Biochemist: What are we starting from?

Structural biologist: A nanobody against a Suppressor of forked domain-containing protein from flowering plants (Mesangiospermae). Every structure and binding verdict here comes from computation, not experiment.

Biochemist: The target sequence, possibly a single domain, is: MLNYVGNDVASGPVWMEYIAFLKSMPVMTPQEESHRMTTIRKVYQKAILVPTSHVEQLWKDYDNFENSVSRTLAKGLLSEYQPKFNSAKAVYRERKKYIDDIDWNMLATPSTGSYKKSNSVWHGKDF

The starting nanobody is: QVQLQESGGGLVQPGGSLRLSCAASGTNLGLNFVGWYRQAPGKERELVASIFFDGDTVYAESVEGRFTISRDNVKNTLYLQMNSLKPEDTAMYYCRDYFYDSWGQGTQVTVSS

Predicted starting complex, target first:
């Protein structure tokens, strides 16, 4: 949803940390290991759909994860999710273009501003 | 500015039930990635359950089938229903909002006969 645009872009570390935590948990039985792997897959498949600055890294990590589990299953799963990942990557690149076009050297201006001003400099602290 | 306050912990016998609550201000739990963690004495904090933006859930294997995470958007409150409690569930329970990287202060659950 667009009201998360800034949070979506910044949430990459959240996904990375959550997945790293799942991988680090001790497991004692084959059932626990299977459950952990199913959970990690579920989370990767959510994370690669979010247009974050880390979405390409998350895709690479997902690719590696599936191939470490089963090369046969990886082929099918990666083929299914590739278009969805490509869509998220494209959305991120469009959002980043708008962010990069903002002049970060300028404080928010009190001008009559329903329009983008010639005071084109923004500080990076302005969201 | 985000504040999370857990409640509902206590002492309960094995097989009993408790419902934990996490009341939030400064954030909208209905739209967030949020979850419950627990920490037993001398152990590292572990994931119990999480609920994602789309309402989907994950559970630790040790609690799946016994615990249910949910939220009430009107009350802006996250819940953990804990059934069939075991001594191994004894821990301090924390709620977390992942986007704001915020934690509550915790509520103690003790399962003992």
């Amino acid at each position: 949803m667009l009201n998360y645009v800034g949070n979506d872009v910044a949430s990459g570390p959240v996904w990375m940390e959550y997945i790293a935590f799942l991988k680090s948990m001790p497991v004692m039985t084959p059932q626990e290991e299977s459950h952990r792997m199913t959970t990690i897959r579920k989370v990767y498949q959510k994370a690669i759909l979010v247009p974050t600055s880390h979405v390409e890294q998350l895709w690479k990590d997902y690719d590696n994860f599936e191939n470490s589990v089963s090369r046969t299953l990886a082929k099918g799963l990666l083929s299914e999710y590739q278009p969805k990942f490509n869509s998220a990557k494209a959305v991120y690149r469009e959002r980043k273009k708008y962010i990069d076009d903002i002049d970060w050297n300028m404080l928010a201006t009190p001008s009559t501003g329903s329009y983008k001003k010639s005071n084109s400099v923004w500080h990076g602290k302005d969201f | 500015q985000v504040q999370l306050q857990e409640s509902g912990g206590g002492l309960v016998q094995p097989g009993g039930s408790l419902r934990l609550s996490c009341a939030a201000s400064g954030t909208n739990l209905g739209l967030n990635f949020v979850g419950w963690y627990r920490q037993a004495p001398g152990k590292e904090r572990e994931l119990v359950a999480s609920i994602f933006f789309d309402g989907d859930t994950v559970y630790a294997e040790s609690v799946e089938g016994r615990f249910t995470i949910s939220r009430d958007n009107v009350k802006n409150t996250l819940y953990l229903q804990m059934n069939s409690l075991k001594p191994e569930d004894t821990a301090m329970y924390y709620c977390r909002d992942y986007f704001y990287d915020s934690w509550g202060q915790g509520t103690q659950v003790t399962v003992s006969s």

How does it sit?

Structural biologist: Mostly across target helices. Numbering each chain sequentially, without an antibody scheme, the nanobody's F33, F52 and Y98 gather around target Y18. Its D54 and D56 form salt bridges with target K46, D56 also reaches K42, and R96 pairs with target E17. We compare each candidate with the reference, the best design so far.

Biochemist: What does N to T at position 32 do?

Structural biologist: Predicted affinity is about unchanged, so the reference stays. Neither side chain holds a steady target contact at this CDR1 position, which may explain the indifference.

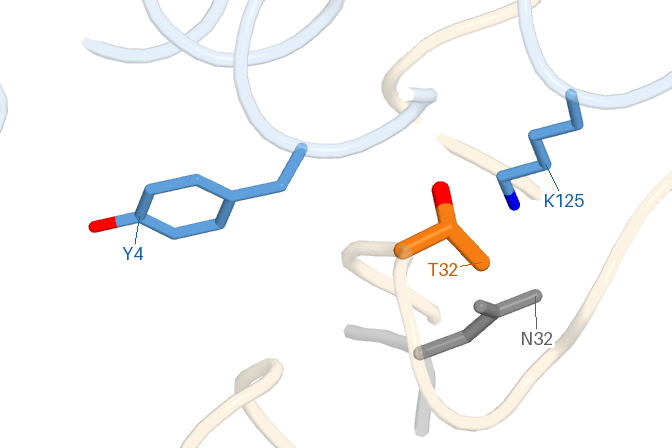
N to T at position 32 near target Y4 and K125, with the old side chain gray, the new one orange and target residues blue. Throughout, dashed lines are the polar contacts of just the one model drawn; only those that persist from model to model count as bonds in the text.

Biochemist: And D to E at position 56?

Structural biologist: It underperforms badly in silico, with no reliable binding mode. In CDR2, D56 bridges target K42 and K46. Glutamate keeps the charge but adds a methylene, so reach probably matters too.

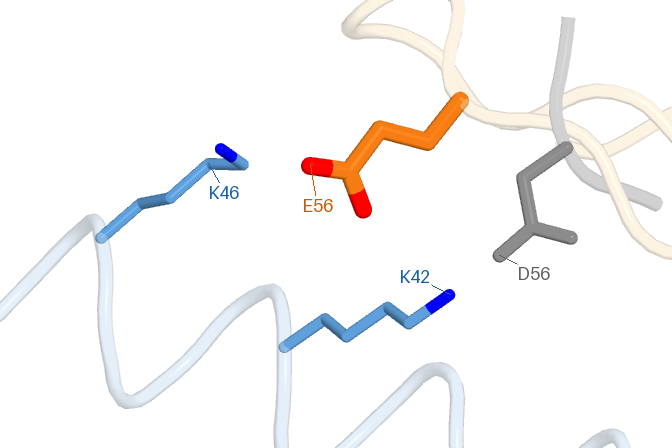
D to E at position 56, with target K42 and K46.

Biochemist: F to V at position 33?

Structural biologist: Predicted affinity is far lower, and the placement becomes uncertain. The CDR1 ring rests against target V14 and Y18, a nonpolar surface that valine is probably too short to cover.

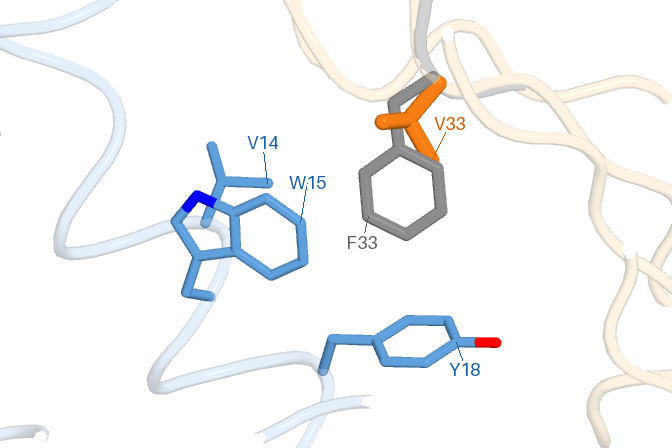
F to V at position 33, overlaid on the reference pose, with target V14, W15 and Y18.

Biochemist: How about D to W at position 54?

Structural biologist: This candidate underperforms heavily in silico and finds no convincing pose. The salt bridge to target K46 gives way to a bulky, neutral ring, and either the lost charge or the added size could be responsible.

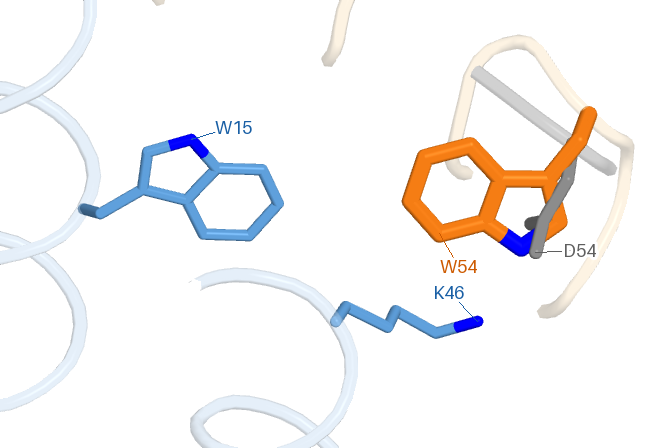
D to W at position 54, overlaid on the reference pose, with target W15 and K46.

Biochemist: In CDR3, R to N at position 96?

Structural biologist: Predicted affinity is much lower, with no dependable complex. Arginine pairs with target E17, and short, neutral asparagine cannot make that salt bridge, which plausibly costs this reference an anchor.

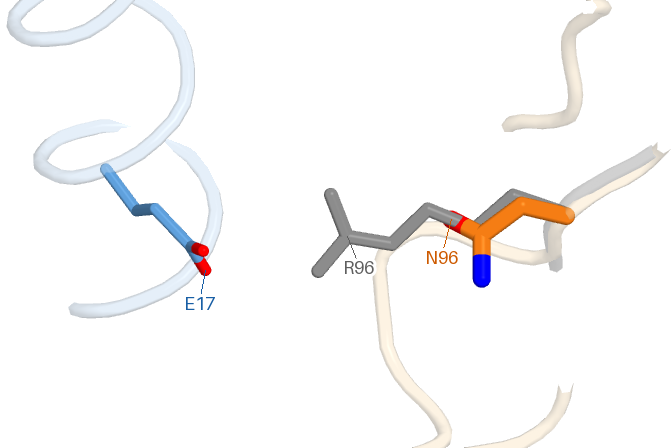
R to N at position 96, overlaid on the reference pose, with target E17.

Biochemist: T to S at position 57?

Structural biologist: It outperforms in silico and becomes the reference. Both residues hydrogen-bond to target K42 through the backbone, while the nanobody's F33 gains contact with target W15. Dropping a methyl may let CDR2 settle differently, an indirect effect.

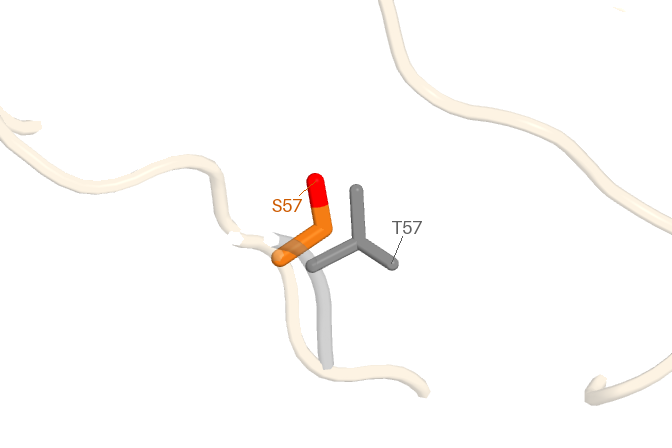
T to S at position 57, with no target residue close enough to draw.

Biochemist: What about T to E at position 27?

Structural biologist: Predicted affinity ends up far lower, and no pose is trustworthy. T27 in CDR1 has no stable contact to lose, so the contacts leave this unexplained.

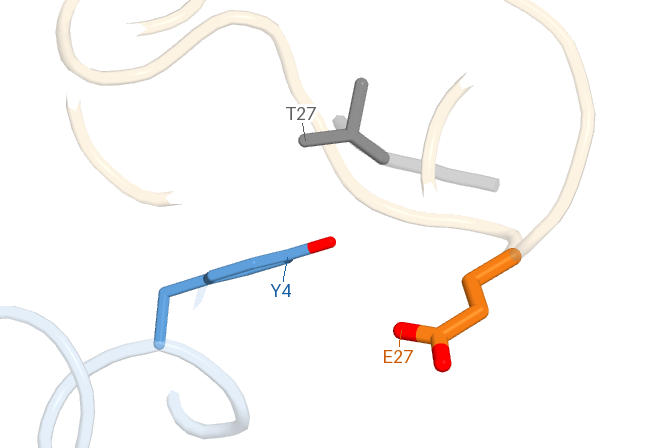
T to E at position 27, overlaid on the reference pose, with target Y4.

Biochemist: Y to F at position 98?

Structural biologist: Against this reference it underperforms severely in silico, and its placement is unreliable. The CDR3 tyrosine lies against target Y18. Phenylalanine keeps the ring, and the missing hydroxyl has no evident partner, so the cause is unclear.

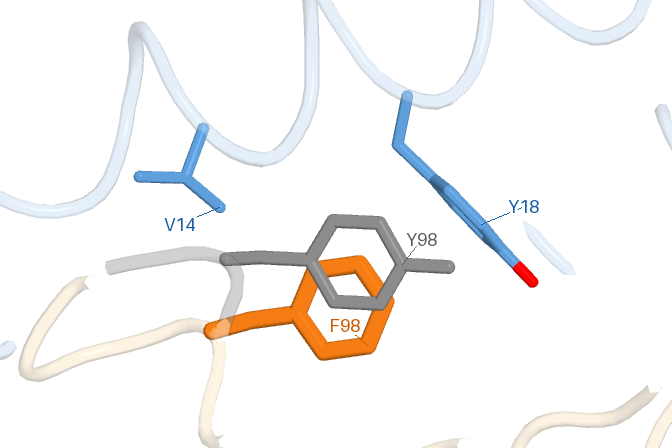
Y to F at position 98, with target V14 and Y18.

Biochemist: N to S at position 32?

Structural biologist: Predicted affinity is far lower, without a credible pose. N32 only grazes target N7 in this reference. That hardly explains the drop, especially as threonine was tolerated in the starting design.

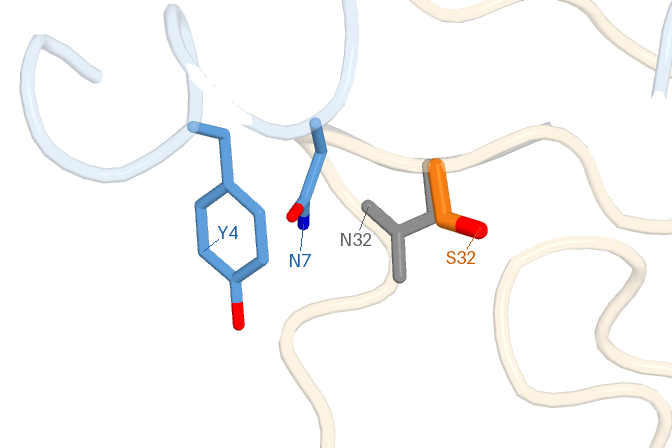
N to S at position 32, overlaid on the reference pose, with target Y4 and N7.

Biochemist: And T to L at position 27?

Structural biologist: The candidate underperforms in silico. Neither residue steadily touches the target, yet the nanobody shifts. Since glutamate also fares poorly, threonine may help shape CDR1.

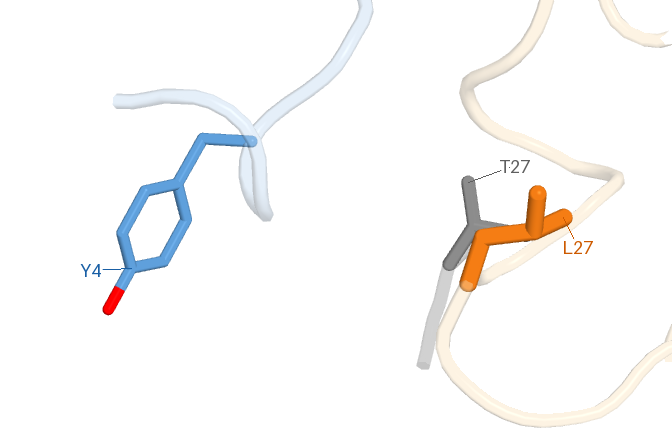
T to L at position 27, with target Y4.

Biochemist: L to P at position 31?

Structural biologist: Predicted affinity is higher, and the mutation joins S57 in the reference. Leucine merely brushes target M1 by now, and proline has no steady contact. Elsewhere, N32 gains packing with target W15, D56 with K42, and E61 gains a backbone hydrogen bond to H35. The nanobody's L47 and S50 stop packing against Y18, and F53 leaves W15. Proline restricts the backbone, so it may hold CDR1 in a more suitable shape.

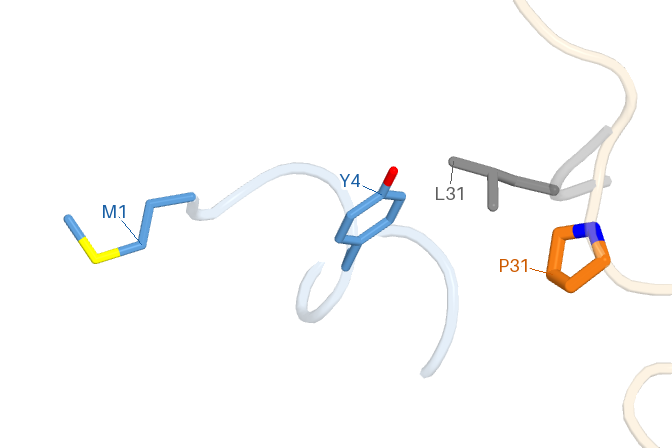
L to P at position 31, with target M1 and Y4.

Biochemist: F to M at position 52?

Structural biologist: It underperforms drastically in silico, with no well-defined complex. This CDR2 ring nestles among target W15, Y18, V43 and K46. Methionine is hydrophobic too, but a flexible chain probably cannot replace a flat, rigid ring there.

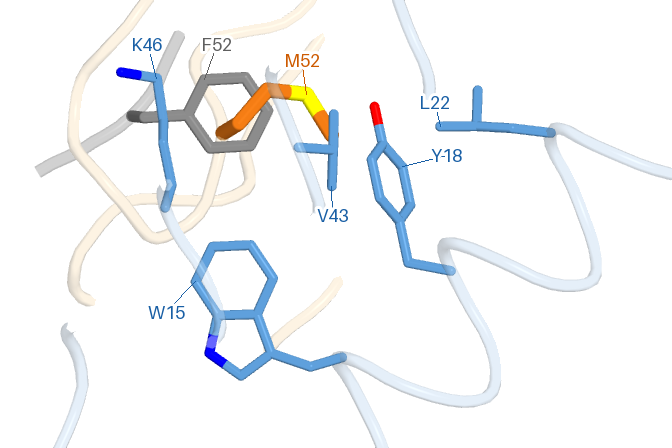
F to M at position 52, overlaid on the reference pose, with target W15, Y18, L22, V43 and K46.

Biochemist: D to Y at position 56?

Structural biologist: Predicted affinity is much lower, and the pose cannot be trusted. Aspartate packs and pairs with both target K42 and K46, whereas tyrosine is large and uncharged. Together with glutamate, this suggests the site wants a short acid.

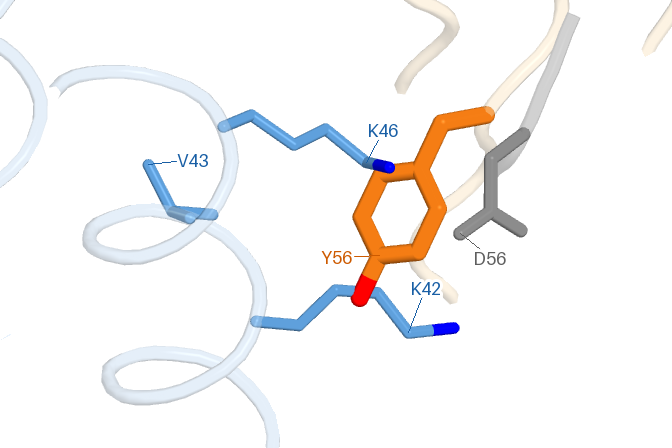
D to Y at position 56, overlaid on the reference pose, with target K42, V43 and K46.

Biochemist: Y to H at position 98?

Structural biologist: That underperforms in silico. Tyrosine now spans target V14, E17 and Y18, but histidine keeps only Y18. The pose moves, L47 regains Y18, and the nanobody's N32, Y37 and E61 lose their links to target W15, F21 and H35, respectively, in E61's case the backbone hydrogen bond. A smaller, more polar ring seems to cover this patch poorly.

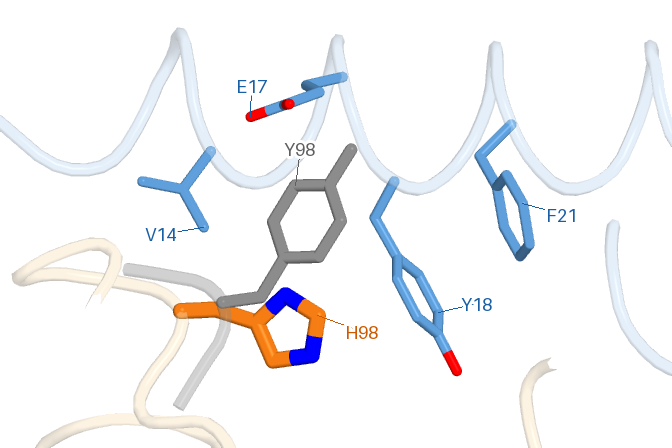
Y to H at position 98, with target V14, E17, Y18 and F21.

Biochemist: F to L at position 33?

Structural biologist: Predicted affinity comes out far lower. Phenylalanine covers target V14, W15 and Y18, while leucine reaches only Y18. The nanobody's F53 regains W15, but N32 loses it, and Y98 loses target E17. As with valine, hydrophobicity without the broad ring appears insufficient.

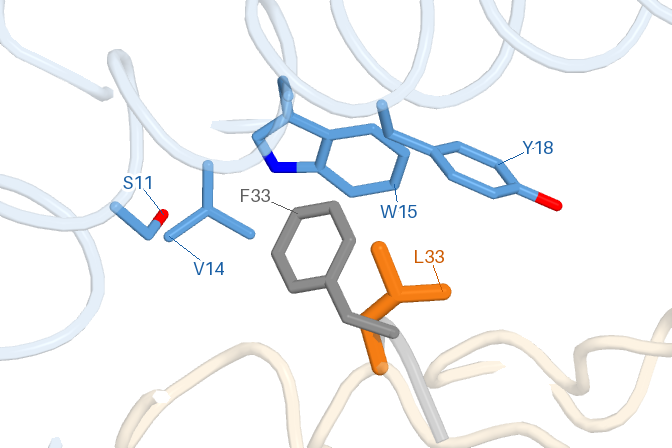
F to L at position 33, with target S11, V14, W15 and Y18.

Biochemist: What does Y to F at position 98 do on the current reference?

Structural biologist: It outperforms in silico and is carried forward. Phenylalanine keeps target V14, E17 and Y18 and adds F21, though the nanobody's E64 loses its hydrogen bond to target H35. The earlier candidate with this mutation differs only in lacking P31. Proline may therefore set up a pose in which a nonpolar ring fits this largely hydrophobic patch.

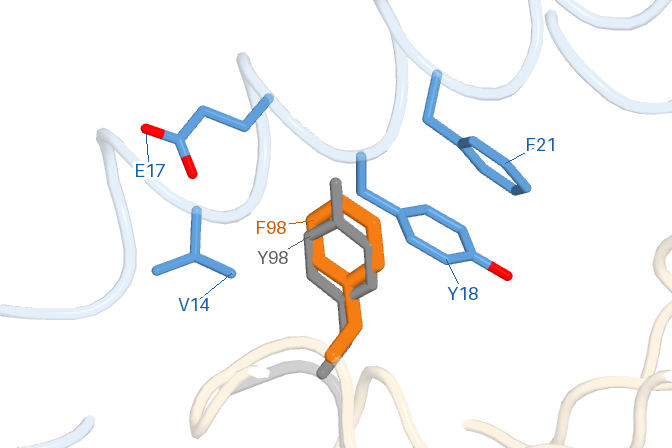
Y to F at position 98, with target V14, E17, Y18 and F21.

Biochemist: And N to S at position 32 in this setting?

Structural biologist: Predicted affinity is again far lower. Asparagine now leans on target W15, which serine apparently cannot reach. F53 picks up W15, but D56 loses packing with target K42 and F98 with V14. Serine also fared badly before N32 touched W15, so loop shape may contribute.

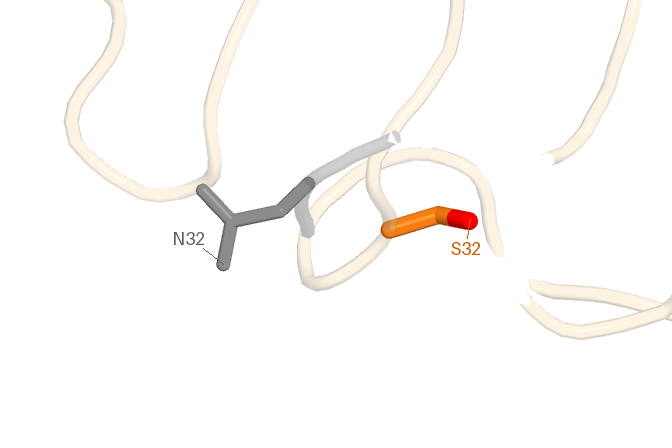
N to S at position 32, with the old binder overlaid on the new pose and no target residue close enough to draw.

Biochemist: N to R at position 32?

Structural biologist: It underperforms by a wide margin in silico and yields no reliable pose. A long, charged side chain may be hard to accommodate where asparagine meets target W15.

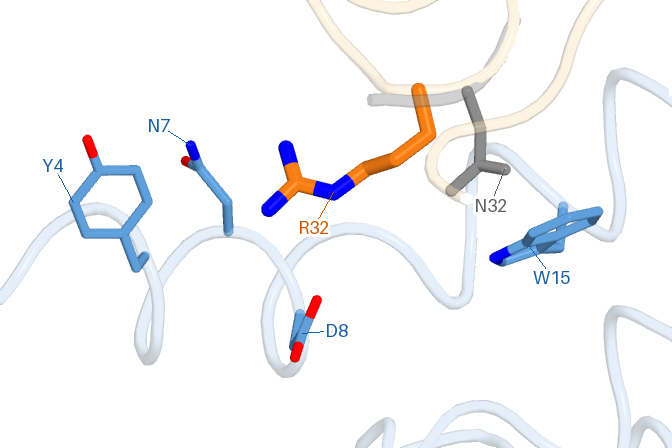
N to R at position 32, overlaid on the reference pose, with target Y4, N7, D8 and W15.

Biochemist: S to D at position 50?

Structural biologist: Predicted affinity is much lower. Both CDR2 residues hydrogen-bond to target Y18, but the pose shifts. F53 trades target V50 for W15, while N32 loses W15 and D56 its packing with K42. A charge beside the aromatic cluster is probably costly, even with the hydrogen bond intact.

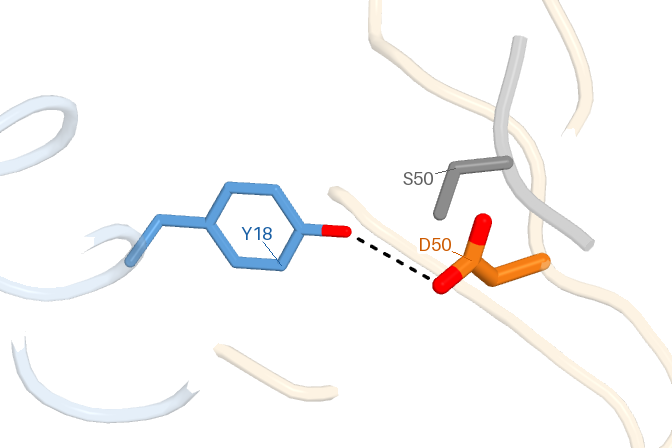
S to D at position 50, with target Y18.

Biochemist: Which design comes out best overall?

Structural biologist: The one with T to S at position 57, L to P at position 31 and Y to F at position 98. Its predicted affinity is far higher than the start's, and its modelled interface is confident.

Its sequence is: QVQLQESGGGLVQPGGSLRLSCAASGTNLGPNFVGWYRQAPGKERELVASIFFDGDSVYAESVEGRFTISRDNVKNTLYLQMNSLKPEDTAMYYCRDFFYDSWGQGTQVTVSS

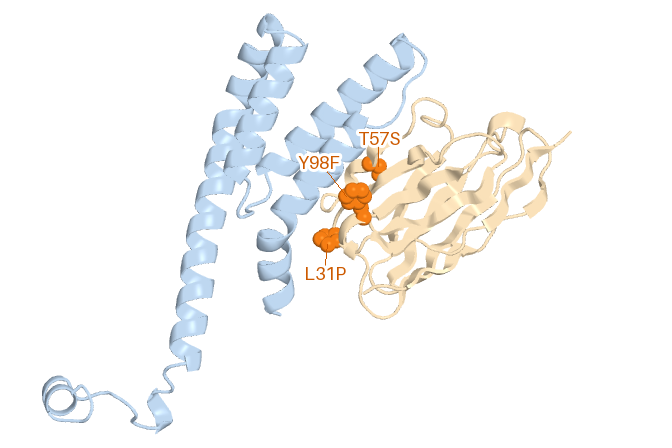
The whole final complex, with the target pale blue, the nanobody pale orange and side chains that differ from the start as orange spheres.

Biochemist: So what does this target want from a binder?

Structural biologist: The predictions favor aromatic rings over target V14, W15, Y18 and F21, supplied by the nanobody's F33, F52 and, once P31 is present, F98. They favor aspartates at 54 and 56 facing the target's K42 and K46 pair, a small neutral hydrogen-bonding residue at 50, and asparagine at 32 against target W15. P31 and S57 seem to help indirectly. T27 and R96 look worth keeping, although neither makes a steady contact in the final model.

The predictions disfavor aliphatic replacements for the rings at 33 and 52, histidine at 98, longer or bulkier substitutes for the aspartates, aspartate at 50, and serine or arginine at 32. Even conservative mutations can be costly, and position 98 shows that a verdict can depend on the rest of the nanobody.